Q: The target is UPF0146 protein HA275_00930 from a Halobacteriales archaeon: MHSDSTTSLLSILRPFKRLVEVGIGSRFDVAHSLSENRIIVATDIHQCNPPDGVQFVLDDICDPLLDLYSKADIIYALNLPPELHQPTLNVALQVKSKFLFTTLGNDFPEIPVRIETTPGETIYWALE

The starting antibody Fv, numbered sequentially along each chain, is: VH: EVQLLESGGGLVQPGGSLRLSCAASGFTISNADMNWVRQAPGKGLEWVSSIKANDGSTYYADSVKGRFTISRDNSKNTLYLQMNSLRAEDTAVYYCAGELLISAMDVWGQGTTVTVSS VL: DIQMTQSPSSLSASVGDRVTITCRSSQRTSSAVNWYQQKPGKAPKLLIFVTKVLQSGVPSRFRGSGSETDFTLTISGLQPEDSATYYCQQEYNNRLTFGGGTKVEIK

Modelled complex:
Amino acid sequence: MHSDSTTSLLSILRPFKRLVEVGIGSRFDVAHSLSENRIIVATDIHQCNPPDGVQFVLDDICDPLLDLYSKADIIYALNLPPELHQPTLNVALQVKSKFLFTTLGNDFPEIPVRIETTPGETIYWALE
Amino acid sequence: EVQLLESGGGLVQPGGSLRLSCAASGFTISNADMNWVRQAPGKGLEWVSSIKANDGSTYYADSVKGRFTISRDNSKNTLYLQMNSLRAEDTAVYYCAGELLISAMDVWGQGTTVTVSS
Amino acid sequence: DIQMTQSPSSLSASVGDRVTITCRSSQRTSSAVNWYQQKPGKAPKLLIFVTKVLQSGVPSRFRGSGSETDFTLTISGLQPEDSATYYCQQEYNNRLTFGGGTKVEIK
Repeated sequence: MHSDSTTSLLSILRPFKRLVEVGIGSRFDVAHSLSENRIIVATDIHQCNPPDGVQFVLDDICDPLLDLYSKADIIYALNLPPELHQPTLNVALQVKSKFLFTTLGNDFPEIPVRIETTPGETIYWALE
Repeated sequence: EVQLLESGGGLVQPGGSLRLSCAASGFTISNADMNWVRQAPGKGLEWVSSIKANDGSTYYADSVKGRFTISRDNSKNTLYLQMNSLRAEDTAVYYCAGELLISAMDVWGQGTTVTVSS
Repeated sequence: DIQMTQSPSSLSASVGDRVTITCRSSQRTSSAVNWYQQKPGKAPKLLIFVTKVLQSGVPSRFRGSGSETDFTLTISGLQPEDSATYYCQQEYNNRLTFGGGTKVEIK
């Protein structure tokens, strides 16, 4: 059983075949569910231990290993801190990936986005 | 589970032809960059050919260009290597390898042996 | 066209030793280097990708490093199961190149 947030995110992300999650932190449910039949890499500046099926890589999006992102259909980030909006956009532009994110609490996008509202999340599309 | 299984190797005379197959399971072959890599007896690894996921473009080592053709059949989830005008120096174990991770061959088959000899 | 010069071509070391294998690209590239381990009679297996990232299930005694033209694979605390041949690999302009290999043997 998935929360409204997880359900909304999976509905949006399921069409993509190669995904990279930036800043996975301690929330693994979205990446784990996606990993069942598609390719997903997860990154963070701190060591994380997502379930098998999610390839974790320690990476700083502000000084990224670009080859991690180079084959991504989409880069996504959940509760992305405002200071990381522009650096993540820069990577997505360089590798020609789609990019969407969500924010925490009262944080607002620091970059141009299209807003998509779902029952469980407000989705910010930075690159379509 | 992700697997690659090569077949079609054998003994062939110089100037002959063979077609190698690589059946993929556990992933969709058109979503990966796919490679053929060979290893002559007692020698190192040598890249032979690639087909790219994004646009299906093909690339060949100079030693095989014009004689070998890489292709895939997405309906059969299978990669192929058509080898024509075979030479003694083409004798090797031929591996099928997939780049499911970022620019790295993270899935390999067991290999199939091609022997080119009179 | 890239050539990858790998050294040494072979080495013999004791269990517990630190082993260093080097790989030099003939050109400066923006591309990362991958490392593969191959045991006799087996297919190669990915060990390290993007120069320094360990593949899942690879022991932490393996470490990759380097940039531009000079790359290294280090095994800290060599174990009997590390007896194998190691290859570096790089992709540049859609062409893949392997180093010549380094055979590691246990004394």

A: Every structure and effect described here comes from computational prediction, not measurement.

Q: Heavy-chain Ile102, in CDR-H3, only grazes target Leu68 and Lys71. What does Ile102Val do?

A: It is predicted to be harmful, so the starting design remains the template. The candidate has no reliable placement on the target, which leaves the cost of this small trim unexplained.

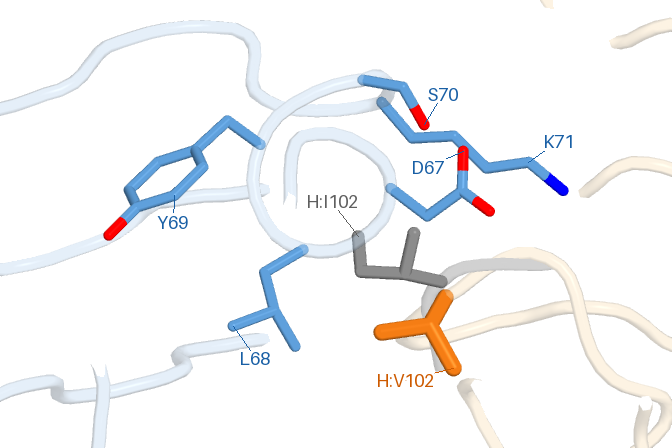
Heavy-chain Ile102Val is shown with the old side chain in gray, the new one in orange, and target Asp67 through Lys71 in blue. Here and below, any dashes link polar atoms that lie close in one sampled model; the text counts only contacts that most of the models share.

Q: Its neighbor, heavy-chain Ser103, brushes target Ser70 and Lys71. How does Ser103Pro fare?

A: The mutation is computed to be favorable and enters the template. Proline rests against target Lys71, although heavy-chain Glu99 loses a backbone hydrogen bond to target Arg18 and heavy-chain Leu101 leaves target Gln55. The ring may hold CDR-H3 in a shape that fits better overall.

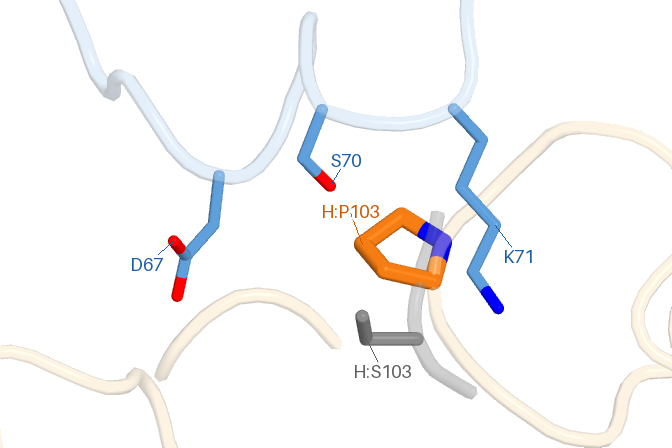
Heavy-chain Ser103Pro appears beside target Asp67, Ser70 and Lys71.

Q: Heavy-chain Leu101 lies against target Ile39. What about Leu101Asp?

A: This is predicted to diminish binding sharply and is dropped. No dependable bound arrangement emerges, but a carboxylate is probably costly to bury against a hydrophobic isoleucine.

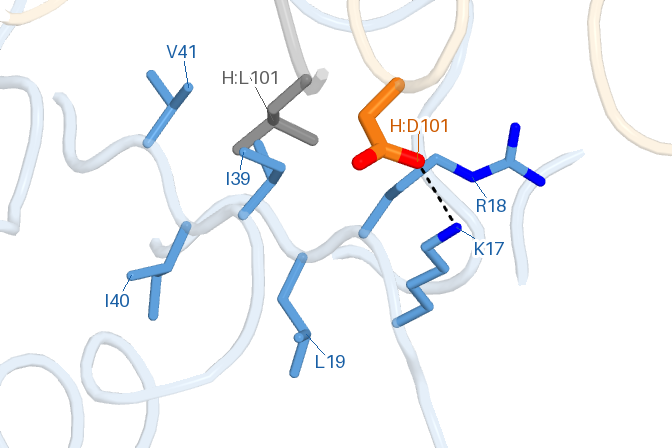
Heavy-chain Leu101Asp is drawn with target Lys17 through Leu19 and Ile39 through Val41.

Q: In CDR-H1, heavy-chain Asp33 forms salt bridges with target Arg18 and Lys71. What happens with Asp33Trp?

A: It is computed to be highly unfavorable, and aspartate stays. The complex becomes uncertain, plausibly because a bulky, neutral ring cannot balance those positive charges.

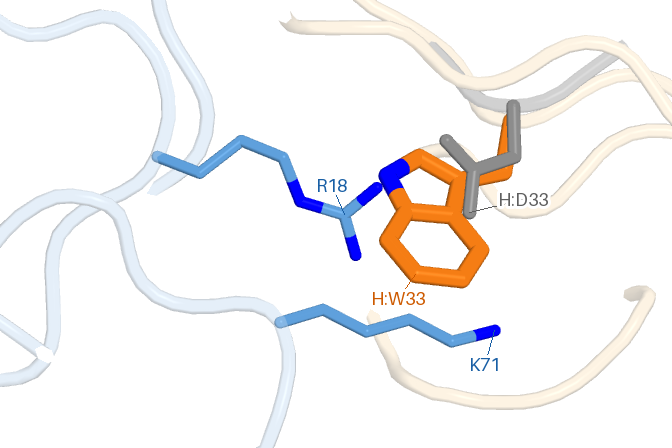
Heavy-chain Asp33Trp is shown with target Arg18 and Lys71.

Q: Heavy-chain Lys52, in CDR-H2, sits near the like charge of target Lys71. And Lys52Pro?

A: That candidate is predicted to be harmful and is set aside. Proline makes no consistent contact with the target. Any relief from repulsion may be outweighed by its constraint on the loop backbone.

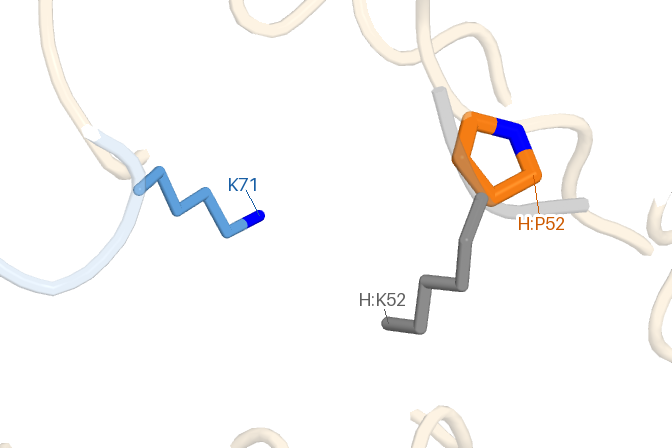
Heavy-chain Lys52Pro appears with target Lys71.

Q: Back at heavy-chain Asp33, with its salt bridges to target Arg18 and Lys71, what does Asp33Pro give?

A: It is predicted to diminish binding greatly, so the template is unchanged. The antibody cannot be placed with confidence. As with tryptophan, losing the negative charge is a likely cause.

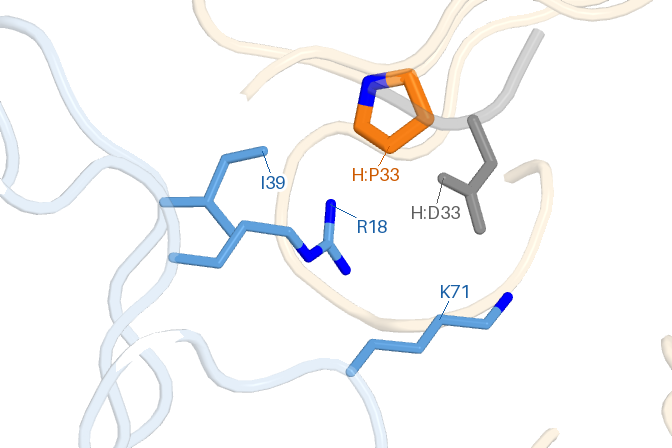
Heavy-chain Asp33Pro is drawn with target Arg18, Ile39 and Lys71.

Q: Heavy-chain Leu100 skims target Ile39, while heavy-chain Leu101 presses against it. How does Leu100Thr + Leu101Val do?

A: The pair is predicted to boost binding greatly, and both are carried forward. Threonine settles against target Ile39, and valine meets target Arg18, Ile39, Ile40 and Val41. Elsewhere, light-chain Phe49 gains contact with target Gln55, and heavy-chain Arg72 nears the like-charged target Lys17. Shorter, beta-branched side chains may let CDR-H3 sit closer, though neither mutation can be credited alone.

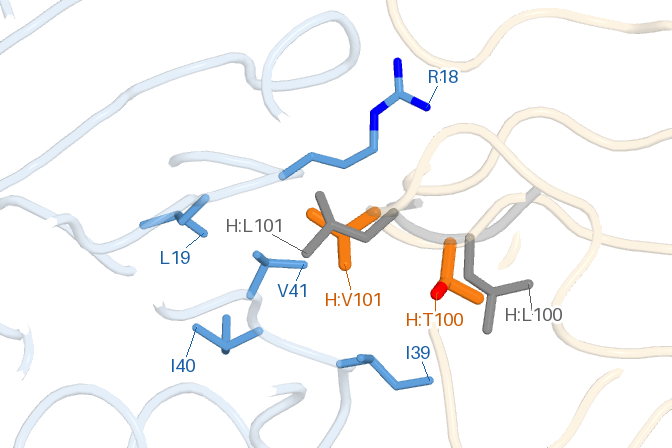
Heavy-chain Leu100Thr + Leu101Val is shown with target Arg18, Leu19 and Ile39 through Val41.

Q: Light-chain Phe49, a framework residue, leans on target Gln55 and Val57. What comes of Phe49Tyr?

A: It is computed to be unfavorable and is not kept. Tyrosine and light-chain Gln55 both hydrogen-bond to target Gln55, and heavy-chain Thr100 gains a backbone hydrogen bond to target Arg18. However, heavy-chain Ala53 loses its backbone hydrogen bond to target Lys17, and heavy-chain Val101 leaves target Ile40. The new polar contacts may not repay the lost hydrophobic contact with target Val57.

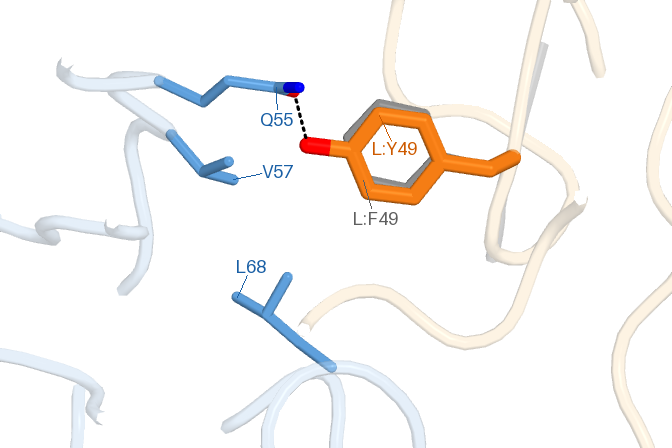
Light-chain Phe49Tyr appears with target Gln55, Val57 and Leu68.

Q: Light-chain Arg95, in CDR-L3, has no lasting contact with the target. What about Arg95Pro?

A: This is predicted to be helpful and joins the template. Proline does not engage the target either, but light-chain Ser30 and Ser31 gain hydrogen bonds to target Asp67, and heavy-chain Glu99 closes against target Lys71. Heavy-chain Val101 gives up target Ile40. The benefit looks indirect, perhaps from a stiffer loop or less positive charge facing a basic site.

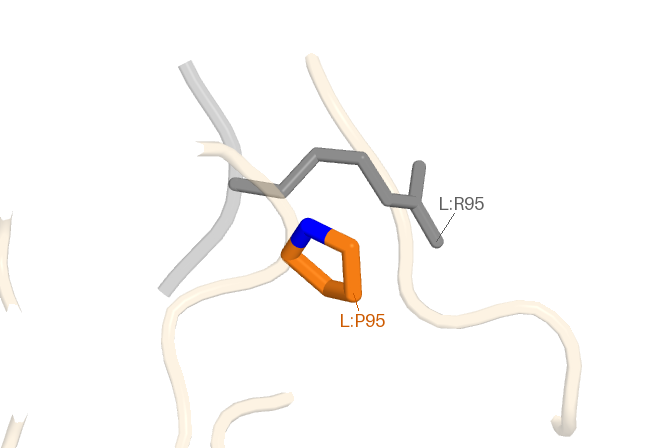
Light-chain Arg95Pro is shown with no target residue near enough to draw.

Q: In CDR-L2, light-chain Val50 nestles against target Leu65 and Asp67. How does Val50Leu fare?

A: It is predicted to be very harmful, so valine stays. Leucine keeps those partners and adds target Leu68, but light-chain Ser31 loses its hydrogen bonds to target Asp67, and heavy-chain Pro103 parts from target Lys71. The longer side chain probably props the surfaces apart.

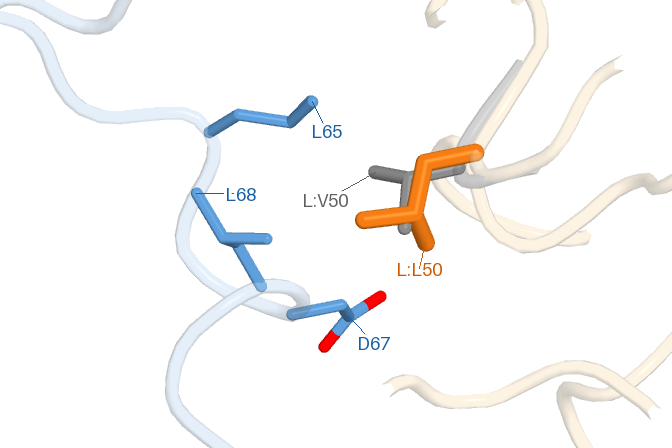
Light-chain Val50Leu is drawn with target Leu65, Asp67 and Leu68.

Q: Heavy-chain Ala53, in CDR-H2, makes a backbone hydrogen bond to target Lys17. What does Ala53Pro do?

A: The mutation is predicted to be harmless, but brings no clear gain and is not adopted. Proline trades that bond for contact with target Arg18, while heavy-chain Glu99 sits less snugly on target Lys71. These changes may roughly cancel.

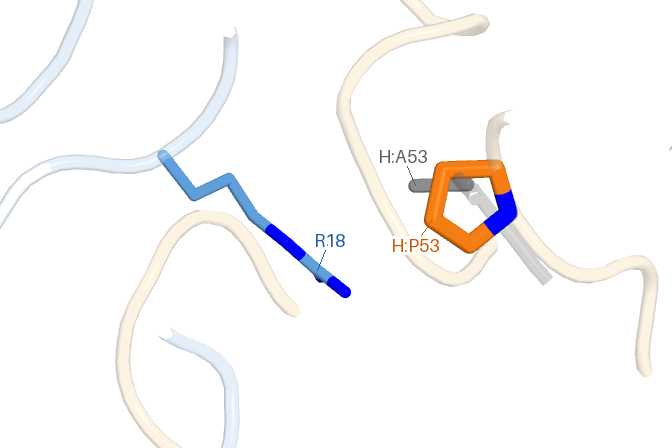
Heavy-chain Ala53Pro appears beside target Arg18.

Q: Light-chain Glu91, in CDR-L3, forms a salt bridge with target Lys71. And Glu91Asp?

A: It is computed to be about neutral, and the template keeps glutamate. The shorter acid scarcely reaches the lysine, while heavy-chain Pro103 gains contact with target Asp67 and light-chain Phe49 with target Leu68. Those contacts may compensate, or the other acids around the lysine may suffice.

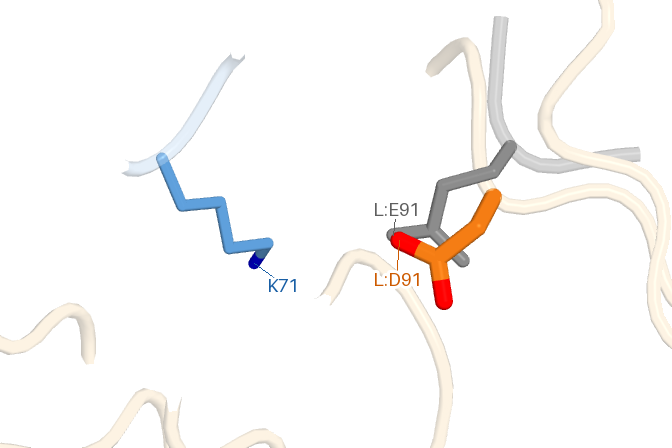
Light-chain Glu91Asp is shown with target Lys71.

Q: Heavy-chain Asp33 lies against target Lys71 while pairing with both it and target Arg18. What happens with Asp33Leu?

A: Leucine is computed to be strongly unfavorable and is discarded, with no trustworthy complex to inspect. Since tryptophan, proline and leucine differ so much in shape, their shared lack of charge is the simplest explanation.

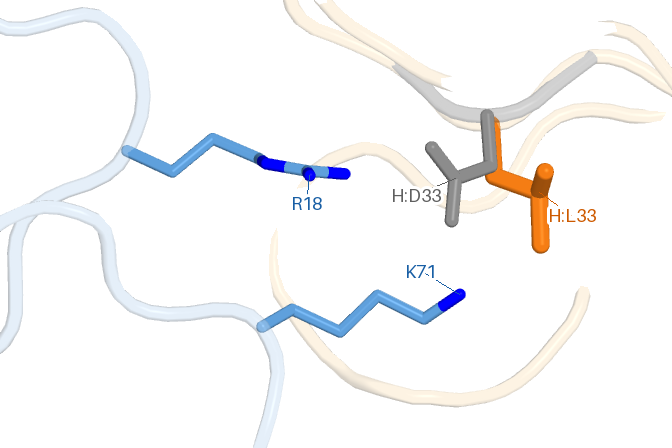
Heavy-chain Asp33Leu is laid onto the earlier design's pose, with target Arg18 and Lys71.

Q: Heavy-chain Val101 contacts target Arg18, Ile39 and Val41, and light-chain Glu91 pairs with target Lys71. What about heavy-chain Val101Leu + light-chain Glu91Ser?

A: Together they are predicted to diminish binding substantially, and neither is kept. Leucine meets target Arg18, Ile40, Val41 and Lys71 but leaves Ile39, while serine finds no stable partner. Heavy-chain Ser30 and Ala53 lose backbone hydrogen bonds to target Lys17, and light-chain Phe49 leaves target Val57. Added bulk, lost charge or both could be responsible.

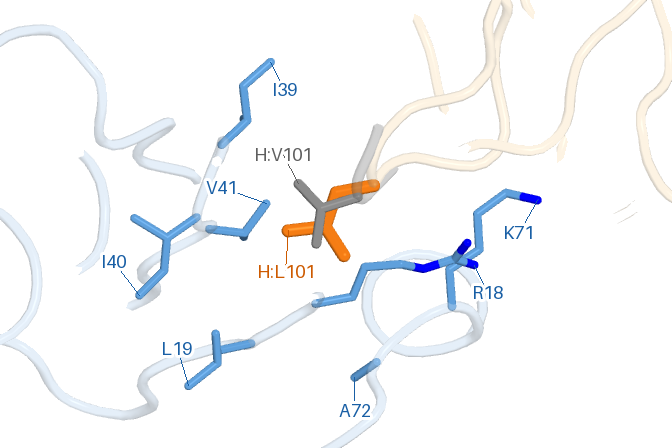
Heavy-chain Val101Leu is drawn with target residues including Arg18, Ile39, Val41 and Lys71.

Q: In the template, light-chain Phe49 rests on target Val57. How does Phe49Met do?

A: It is predicted to be very harmful, so phenylalanine remains. Methionine touches target Gln55 instead. Heavy-chain Pro103 gains target Asp67, but it and heavy-chain Glu99 lose packing against target Lys71, as does light-chain Ala32 against target Asp67. As with tyrosine, leaving target Val57 may unsettle the wider interface.

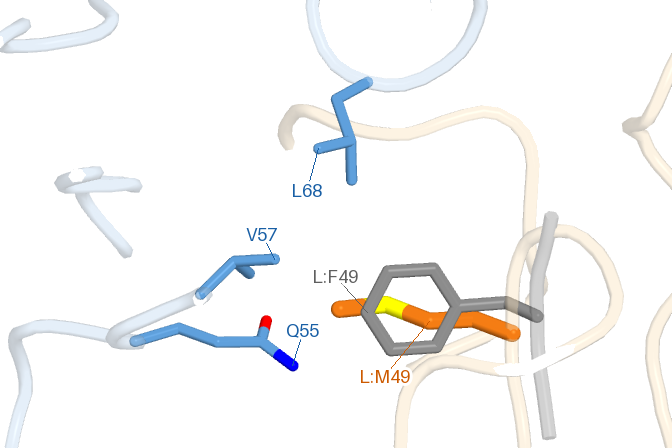
Light-chain Phe49Met appears with target Gln55, Val57 and Leu68.

Q: Which candidate is best overall?

A: The one carrying heavy-chain Leu100Thr + Leu101Val + Ser103Pro and light-chain Arg95Pro. The combination is predicted to boost binding greatly over the start, with a confidently modeled interface: VH: EVQLLESGGGLVQPGGSLRLSCAASGFTISNADMNWVRQAPGKGLEWVSSIKANDGSTYYADSVKGRFTISRDNSKNTLYLQMNSLRAEDTAVYYCAGETVIPAMDVWGQGTTVTVSS VL: DIQMTQSPSSLSASVGDRVTITCRSSQRTSSAVNWYQQKPGKAPKLLIFVTKVLQSGVPSRFRGSGSETDFTLTISGLQPEDSATYYCQQEYNNPLTFGGGTKVEIK

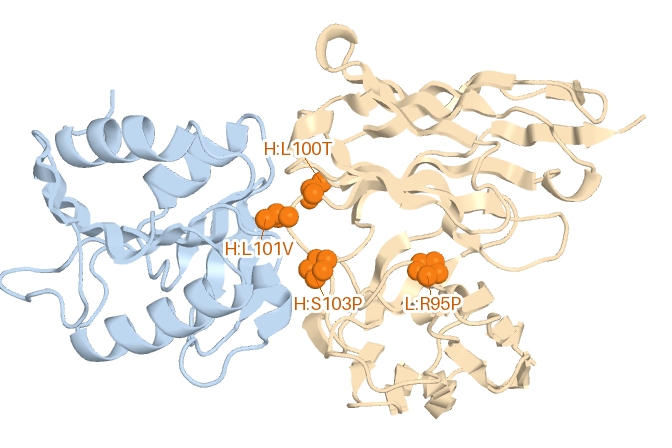
The whole final complex shows the target in pale blue, the binder in pale orange, and side chains that differ from the start as orange spheres.

Q: What does this target want from a binder?

A: The predictions favor acids facing its basic residues: above all heavy-chain Asp33, which pairs with target Arg18 and Lys71, joined at that lysine by heavy-chain Glu99 and light-chain Glu91, where aspartate is tolerated. In CDR-H3, they favor the compact heavy-chain Thr100 and Val101 pair against target Ile39. Proline suits heavy-chain position 103 and, apparently indirectly, light-chain position 95.

They also favor light-chain Phe49 on target Val57, and the small light-chain Val50 by target Leu65, with CDR-L1 hydrogen-bonding to target Asp67. They argue against removing the charge at heavy-chain 33, or placing proline at heavy-chain 52, aspartate at heavy-chain 101 or valine at heavy-chain 102. At light-chain 49 and 50, they disfavor side chains that gain a local contact while disturbing the fit elsewhere.